# Shaping a minibinder for a PASTA domain-containing protein

The target, a PASTA domain-containing protein from Heliomicrobium (possibly a single domain of it): MTAIWDLEQLEQDLIGVTVERAMRTLAERGLDADFQPTGPEPAPDDVDTSVKRVIQVRPVPSRLIVIYGRFRRYPHHGVD

The starting design, a minibinder of 78 residues: SIILEIIKNLGANSVTIEYPGDGPDDNPDYVDVPILSVKKIDKIISFYKAIKKKLKKGKKAYIRFNSPKGKTETLEIN

Co-folded model of the target and the binder:
Amino acid sequence: MTAIWDLEQLEQDLIGVTVERAMRTLAERGLDADFQPTGPEPAPDDVDTSVKRVIQVRPVPSRLIVIYGRFRRYPHHGVD
Amino acid sequence: SIILEIIKNLGANSVTIEYPGDGPDDNPDYVDVPILSVKKIDKIISFYKAIKKKLKKGKKAYIRFNSPKGKTETLEIN
Repeated sequence: MTAIWDLEQLEQDLIGVTVERAMRTLAERGLDADFQPTGPEPAPDDVDTSVKRVIQVRPVPSRLIVIYGRFRRYPHHGVD
Repeated sequence: SIILEIIKNLGANSVTIEYPGDGPDDNPDYVDVPILSVKKIDKIISFYKAIKKKLKKGKKAYIRFNSPKGKTETLEIN
């Protein structure tokens, strides 16, 4: 209730950033958020090589929804 | 928007977002995002707009649009 946020600023600060860093930033600003994935779940073999990055920030009446993707590193094709 | 135009013209059913990595060898990373309906493209638009404003000089990201027929189109985000 006491948290103040500007959606355009949050989008600038959070989109592209890892989920771990985004959680830290939101906690430092006193903001509550639900994090939700988009896209397919990585295969079990890919979990350790994936990075969760923010794709979208959506306001809801009392909190934020942060949509993230589970990005995989681009190996040279045929190596993974 | 250009993103909506590409999706409609190509009949795209997914995109591949390619983001410049921050790992030790600067390899990019990527994610596939399904397009379940035209009404649900707002996250792709949000990503495009924010990344276009925040990418540093010399860094690039891409959105590759994929059709069920195997055709693709790529939009560079600089």

The site combines an oily surface, made by target Ile15, Ile55 and Phe71, with a positively charged border that includes Arg53, Arg58, Arg72 and Arg73. The binder meets it with two strands, the loop between them and its second helix. Every structure and binding outcome here is computed, and none is measured.

Each step applies one or two swaps to the baseline, the best design so far, and compares the result with it.

## Step 1: Positions 31 and 34

Is there any binding penalty from swapping valine 31 to glutamate and proline 34 to aspartate?

Prediction: Yes, a large one, so the starting design remains the baseline.

On the binder's second strand, Val31 rests against target Gly69, Arg70 and Phe71, while Pro34 only grazes target Gly39. The variant cannot be placed reliably, so its contacts are unknown. Burying a charge where valine sat is plausibly costly, but either swap could be responsible.

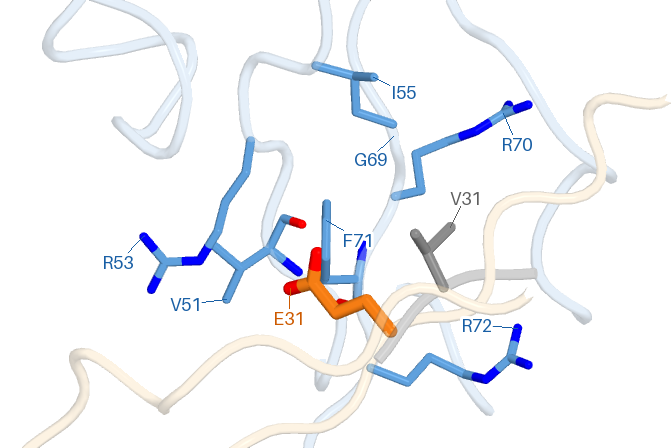
Valine 31 to glutamate, overlaid on the baseline pose, with the old side chain gray, the new one orange and target residues, including Gly69, Arg70 and Phe71, blue. Here and below, any dashes link polar atoms that lie close in one sampled model; the description keeps to bonds found in a majority of the models.

## Step 2: Position 43

Is the lysine 43 to glutamate variant worse at binding than the baseline?

Prediction: No, it is better, and it becomes the baseline.

Lys43, on the binder's second helix, lies against target Thr38 and Gln56. Glutamate keeps both neighbors, hydrogen-bonds to Thr38 and reaches target Ile67. Binder Lys40 and Ser46 also gain hydrogen bonds, although binder Lys39 comes close to the like-charged target Arg58. An acid probably suits this spot because it can accept a bond from threonine and complements the arginine-rich surface.

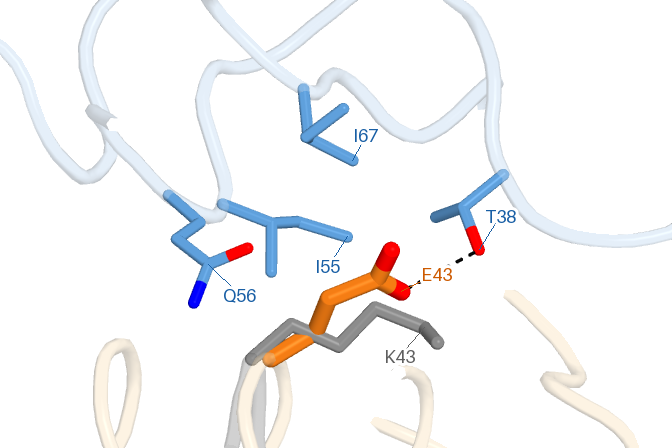
Lysine 43 to glutamate, with target Thr38, Ile55, Gln56 and Ile67.

## Step 3: Position 47

As far as binding goes, would I regret ordering phenylalanine 47 to tyrosine?

Prediction: Probably; computed binding gets worse, and Phe47 stays.

Either ring extends from the helix onto target Ile15 and Ile55. Tyrosine adds a hydroxyl, which likely sits poorly among side chains that offer it no hydrogen bond. Farther away, binder Asp25 loses its salt bridge to target Arg73.

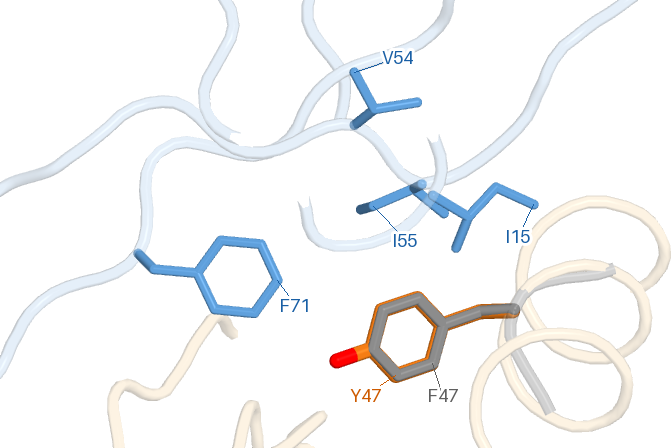
Phenylalanine 47 to tyrosine, with target Ile15, Ile55 and Phe71.

## Step 4: Positions 19 and 43

I only have budget for variants that improve binding. Does tyrosine 19 to glycine with glutamate 43 to serine qualify?

Prediction: It doesn't; modelled binding drops sharply, and neither swap is kept.

Tyr19, on the binder's first strand, covers target Gly16, Arg53 and Phe71, while binder Glu43 bonds to target Thr38. No dependable binding arrangement emerges for the variant. Glycine removes the ring and may loosen the strand, and serine has less reach and no charge, but their costs cannot be separated.

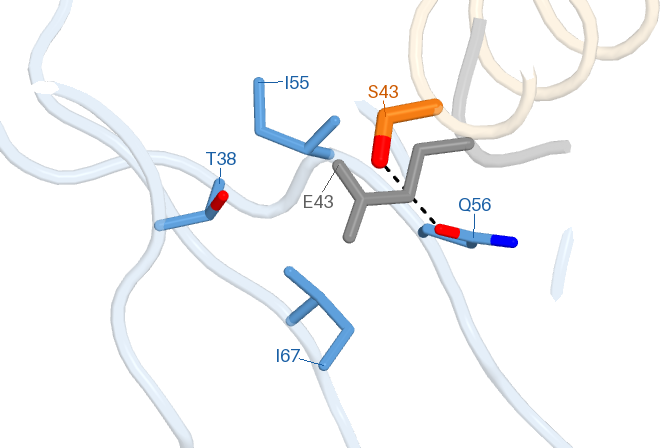
Glutamate 43 to serine, with target Thr38, Gln56 and Ile67.

## Step 5: Positions 29 and 30

Do aspartate 29 to glutamate and tyrosine 30 to glutamate carry a binding penalty?

Prediction: None; they bring a bonus, and both join the baseline.

In the binder's loop, Glu29 preserves the salt bridge to target Arg53 and the contact with Phe71, and adds target Val51. On the strand, Glu30 retains the backbone bond to target Arg72 and replaces tyrosine's other hydrogen bond to it with a salt bridge. In this pose, the longer reach, the added charge or both may help.

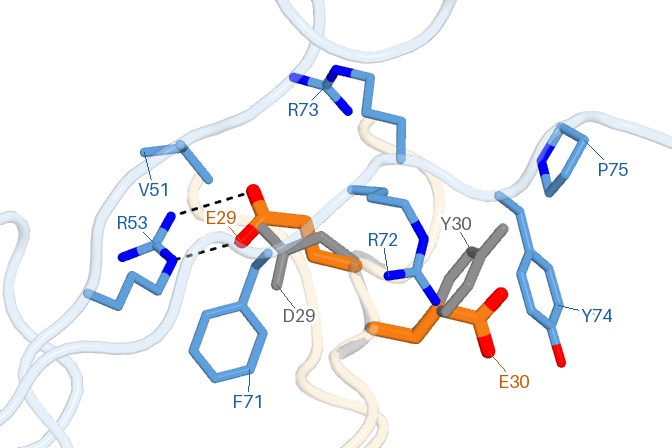
Aspartate 29 to glutamate and tyrosine 30 to glutamate, with target Val51, Arg53, Phe71 and Arg72.

## Step 6: Positions 23 and 34

With glycine 23 to aspartate and proline 34 to leucine, is binding worse than the baseline's?

Prediction: No, it is better, and both swaps carry forward.

Binder Gly23 has no lasting partner, whereas Asp23 forms a salt bridge from the loop to target Arg21. Binder Pro34 touches target Pro40, but Leu34 settles onto target Ile55, Gly69 and Phe71.

The whole binder shifts. Its Glu29 and Val31 gain backbone hydrogen bonds to target His76 and Tyr74, respectively, while its Tyr19 leaves target Phe71 and its Asp22 leaves target Arg53. Leucine plausibly fills the oily patch and permits strand pairing that proline hinders, though the new salt bridge may share the credit.

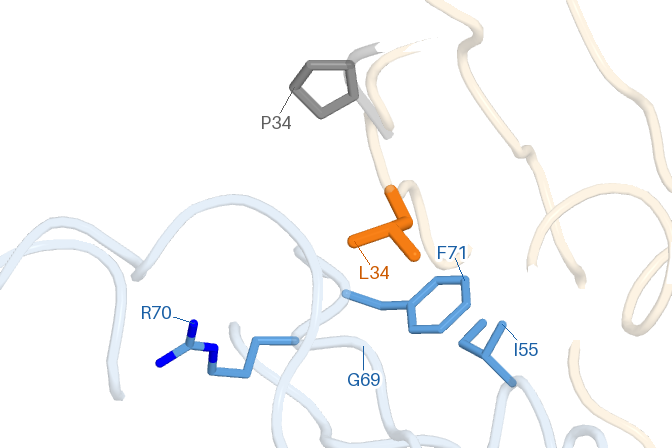
Proline 34 to leucine, with the old binder laid onto the new pose beside target Ile55, Gly69 and Phe71.

## Step 7: Position 18

Is glutamate 18 to glutamine a swap I'd regret ordering?

Prediction: Not really; expected binding is about the same, and the baseline keeps Glu18.

Neither side chain holds a steady contact with the target from this spot on the first strand, which probably explains why removing the charge matters so little.

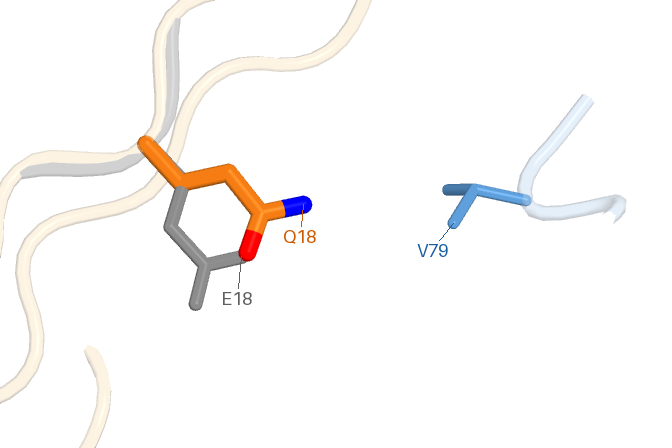
Glutamate 18 to glutamine, with target Val79.

## Step 8: Positions 29 and 31

If I can pay only for improved binding, does glutamate 29 to aspartate with valine 31 to isoleucine qualify?

Prediction: It doesn't; computed binding is flat, so the baseline stands.

Binder positions 29 and 31 keep their backbone bonds to target His76 and Tyr74. Such bonds need no particular side chain, which may explain the tolerance. Ile31 also leans on both target residues, without evident benefit to the pair.

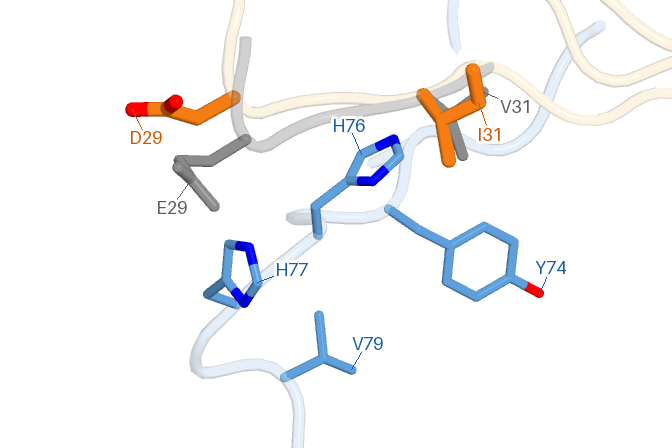
Valine 31 to isoleucine and glutamate 29 to aspartate, with target Tyr74 and His76.

## Step 9: Position 30

Any binding penalty from glutamate 30 to tyrosine?

Prediction: None, and no bonus either. Glu30 stays.

Since the pose shifted, binder Glu30 pairs with target Arg73. Tyrosine gives up that salt bridge but lies along target Arg73, Tyr74 and Pro75. The broader contact may offset the lost attraction, a reminder to reassess a residue whenever its surroundings move.

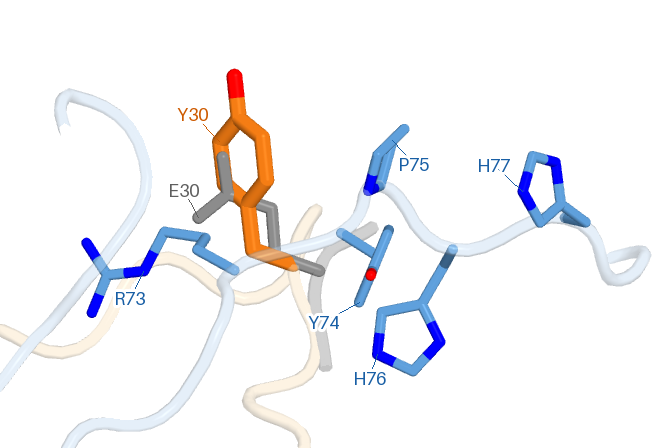
Glutamate 30 to tyrosine, with target Arg73, Tyr74 and Pro75.

## Step 10: Positions 46 and 50

Does a variant with serine 46 to valine and alanine 50 to tyrosine bind less well than the baseline?

Prediction: Yes, far less well, and it is set aside.

On the binder's helix, position 46 still meets target Gln56, and Tyr50 adds target Gly16 to alanine's contact with Ile15. Elsewhere, binder Asp23 loses target Arg21, binder Asp42 loses its backbone bond to Gln56, and binder Ile51 leaves Ile15. Extra bulk at either position may keep the helix from seating closely.

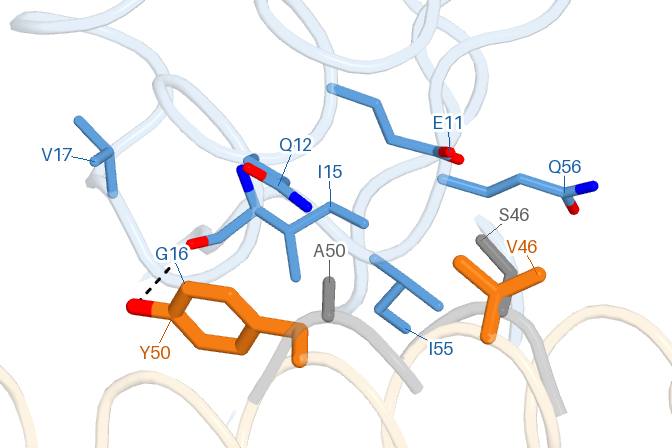
Alanine 50 to tyrosine and serine 46 to valine, with target Ile15, Gly16 and Gln56.

## Step 11: Positions 43 and 60

Would I regret ordering glutamate 43 to isoleucine together with lysine 60 to tyrosine?

Prediction: Probably; modelled binding weakens, and the baseline is unchanged.

In the baseline, binder Glu43 has a hydrogen bond to target Thr38 and a salt bridge to target Arg58. Isoleucine touches target Thr38, Ile55 and Gln56 but can make neither bond. Binder Lys60, in a loop, merely brushes target Asp80, and Tyr60 finds no regular partner, so position 43 is the likelier cause.

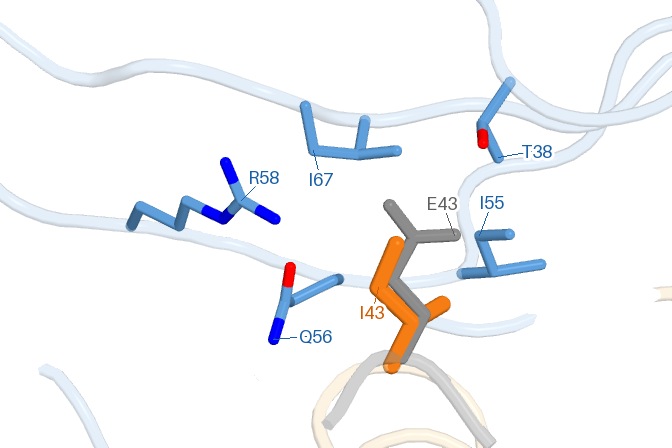
Glutamate 43 to isoleucine, with target Thr38, Ile55, Gln56 and Arg58.

## Step 12: Positions 34 and 46

My budget covers only gains in binding. Does leucine 34 to isoleucine with serine 46 to tryptophan qualify?

Prediction: It doesn't; expected binding goes down, and both swaps are dropped.

Binder Ile34 keeps target Gly69 and Phe71 but misses Ile55, which leucine reaches. Binder Trp46 stays on target Gln56 and adds Glu11, yet the backbone bond from binder Asp42 to Gln56 disappears. A poorer fit at 34, crowding at 46 or both could explain the decline.

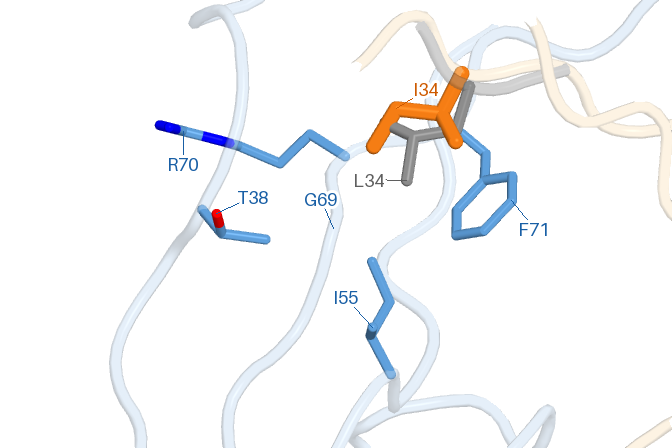
Leucine 34 to isoleucine, with target Ile55, Gly69 and Phe71.

## Step 13: Positions 43 and 50

Is there a binding penalty for glutamate 43 to tyrosine plus alanine 50 to tyrosine?

Prediction: Yes, a heavy one. The baseline holds.

Binder Tyr43 spreads over target Thr38, Ile55, Gln56, Arg58 and Ile67 but lacks glutamate's hydrogen bond and salt bridge. Binder Tyr50 keeps target Ile15, touches Gln12 and bonds to Glu11. Binder Asp42 again loses its backbone bond. Touching more of the target need not mean fitting it better, and the rings probably displace the helix.

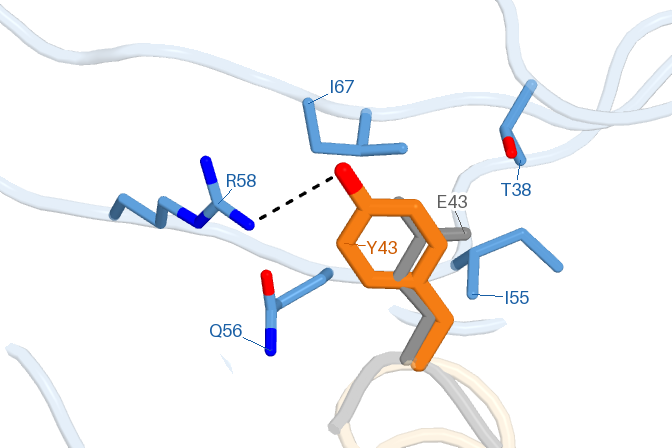
Glutamate 43 to tyrosine, with target Thr38, Gln56, Arg58 and Ile67.

## Step 14: Positions 29 and 47

Is binding worse than the baseline's after glutamate 29 to leucine and phenylalanine 47 to isoleucine?

Prediction: Yes, it is worse, and neither swap is adopted.

Binder Leu29 preserves the backbone bond to target His76. Binder Ile47 still meets target Ile15 and Ile55 but loses the ring's contact with Phe71, and helix contacts from binder Asp42 and Ile51 also go. That points to the smaller side chain at 47, without isolating it.

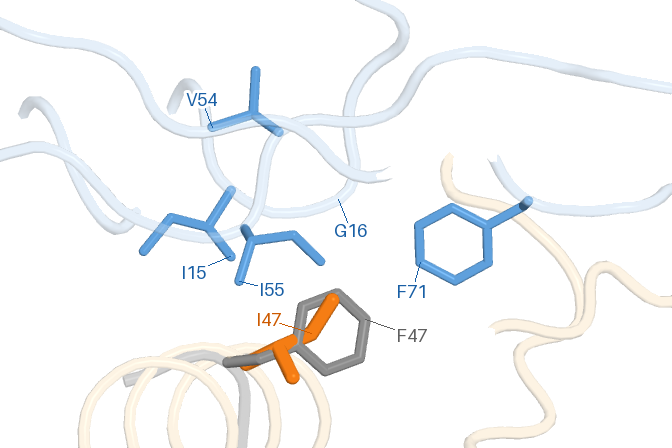
Phenylalanine 47 to isoleucine, with target Ile15, Ile55 and Phe71.

## Step 15: Position 35

Binding-wise, would I be sorry to have ordered isoleucine 35 to leucine?

Prediction: Not really; computed binding hardly moves, and Ile35 remains.

Both versions of this strand residue only skim target Gly39 and Pro40. Exchanging similar side chains at the margin presumably leaves little to gain or lose.

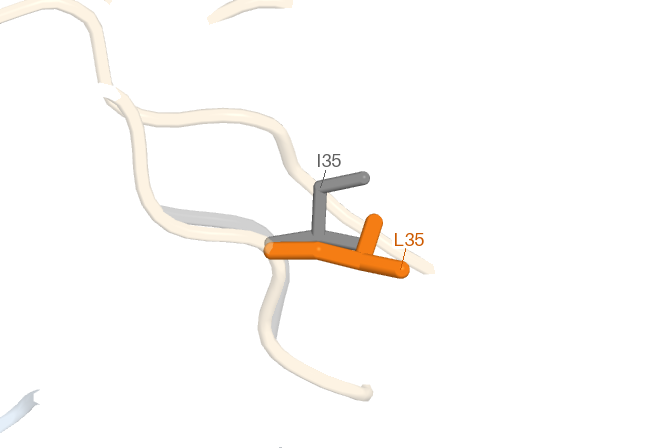
Isoleucine 35 to leucine, with no target residue near enough to draw.

## Step 16: Positions 31 and 33

With funds only for better binders, should I include valine 31 to isoleucine plus valine 33 to isoleucine?

Prediction: No; modelled binding is level, and the baseline keeps both valines.

The backbone bonds from binder 31 to target Tyr74 and from binder 33 to target Arg72 persist. Position 33 still rests on Tyr74, and Ile31 adds side-chain contact with target Tyr74 and His76. Strand pairing seems to matter more here than a little added bulk.

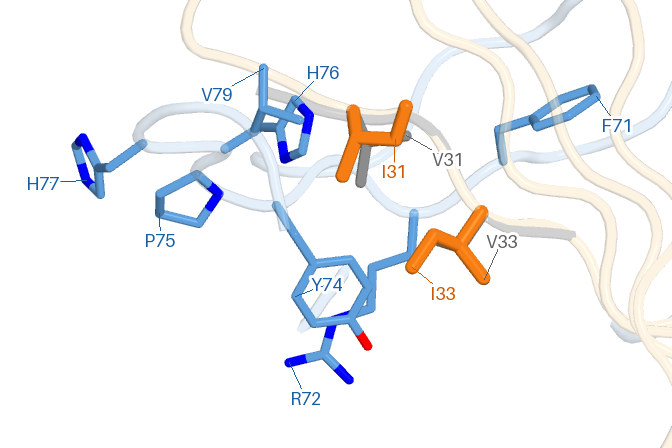
Valine 31 to isoleucine and valine 33 to isoleucine, with target Arg72, Tyr74 and His76.

## Step 17: Positions 42 and 47

Does binding pay a penalty for aspartate 42 to serine and phenylalanine 47 to serine?

Prediction: Yes, a severe one, so both are discarded.

Binder Ser42 keeps the backbone bond to target Gln56 and adds another hydrogen bond to it. Binder Ser47, however, scarcely reaches target Ile15 and Ile55 and loses Phe71. Along the helix, binder Ile51 and Lys54 let go of target Ile15 and Gln12, respectively. The gap left by the ring is the likeliest explanation.

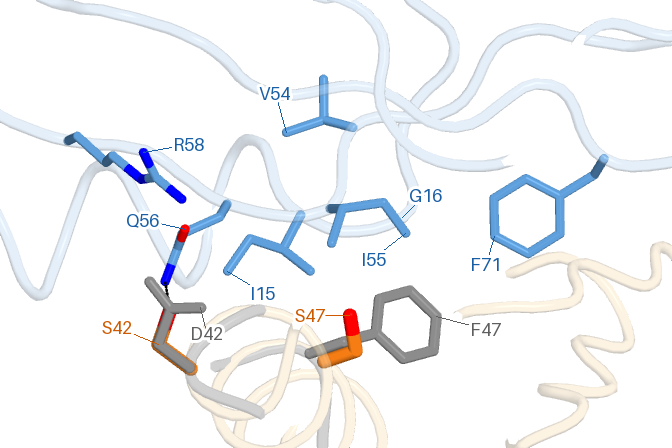
Phenylalanine 47 to serine and aspartate 42 to serine, with target Ile15, Ile55, Gln56 and Phe71.

## Step 18: Positions 23 and 34

Is the variant with aspartate 23 to glutamate and leucine 34 to proline a worse binder than the baseline?

Prediction: Yes, much worse, and the baseline is retained.

Binder Glu23 does not hold the salt bridge to target Arg21, and Pro34 trades the oily patch for target Pro40. The pose shifts, breaking the backbone bonds to target Tyr74 and His76 and restoring older contacts, such as binder Asp22 with target Arg53. This resembles the arrangement before step 6, suggesting that position 34 steers the pose, though position 23 changes on both occasions.

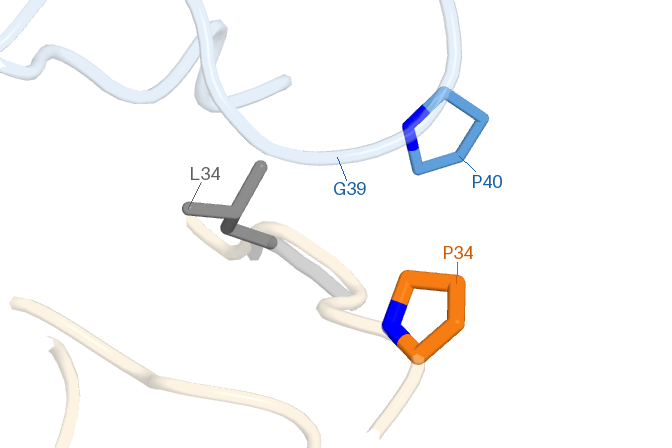
Leucine 34 to proline, with the old binder laid onto the new pose beside target Gly39 and Pro40.

## What this target wants from a binder

The best design overall is the baseline reached in step 6: SIILEIIKNLGANSVTIEYPGDDPDDNPEEVDVLILSVKKIDEIISFYKAIKKKLKKGKKAYIRFNSPKGKTETLEIN

It carries glycine 23 to aspartate, aspartate 29 to glutamate, tyrosine 30 to glutamate, proline 34 to leucine and lysine 43 to glutamate. Its predicted binding is far better than the starting design's, and its interface is modelled with confidence.

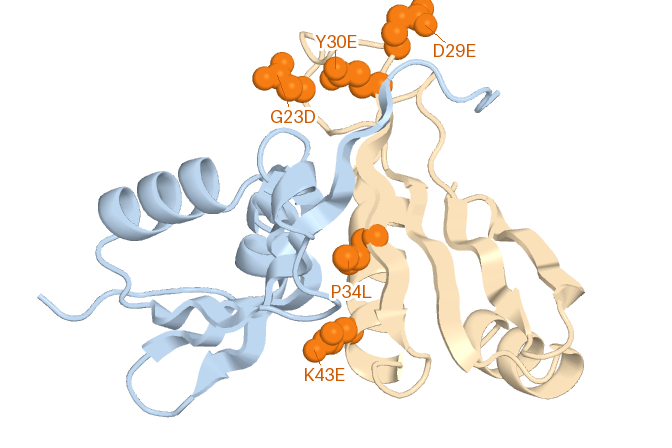
The whole final complex, with the target pale blue, the binder pale orange and side chains that differ from the start as orange spheres.

The predictions favor a hydrophobic center, with binder Phe47 against target Ile15, Ile55 and Phe71, and binder Leu34 against target Ile55, Gly69 and Phe71. Around it they favor well-placed acids. Binder Glu43, facing target Thr38 and Arg58, has the clearest support because it helps as a single swap. Binder Asp23, facing target Arg21, is favored only in combination with Leu34. Binder Asp32 pairs with target Arg53 and Arg73, but goes untested.

They also favor backbone pairing of binder positions 29, 31 and 33 with target His76, Tyr74 and Arg72. Conservative swaps there are tolerated, as are those tried at 18, 30 and 35 in the final pose.

On the binder, the predictions argue against a hydroxyl on the ring at 47. From paired swaps, and so less certainly, they also discourage shrinking 47, losing the acid at 43, adding bulk at 46 and 50, or placing proline at 34. In the earlier pose, variants with acids at 31 and 34, or with glycine at 19 and serine at 43, fare especially poorly.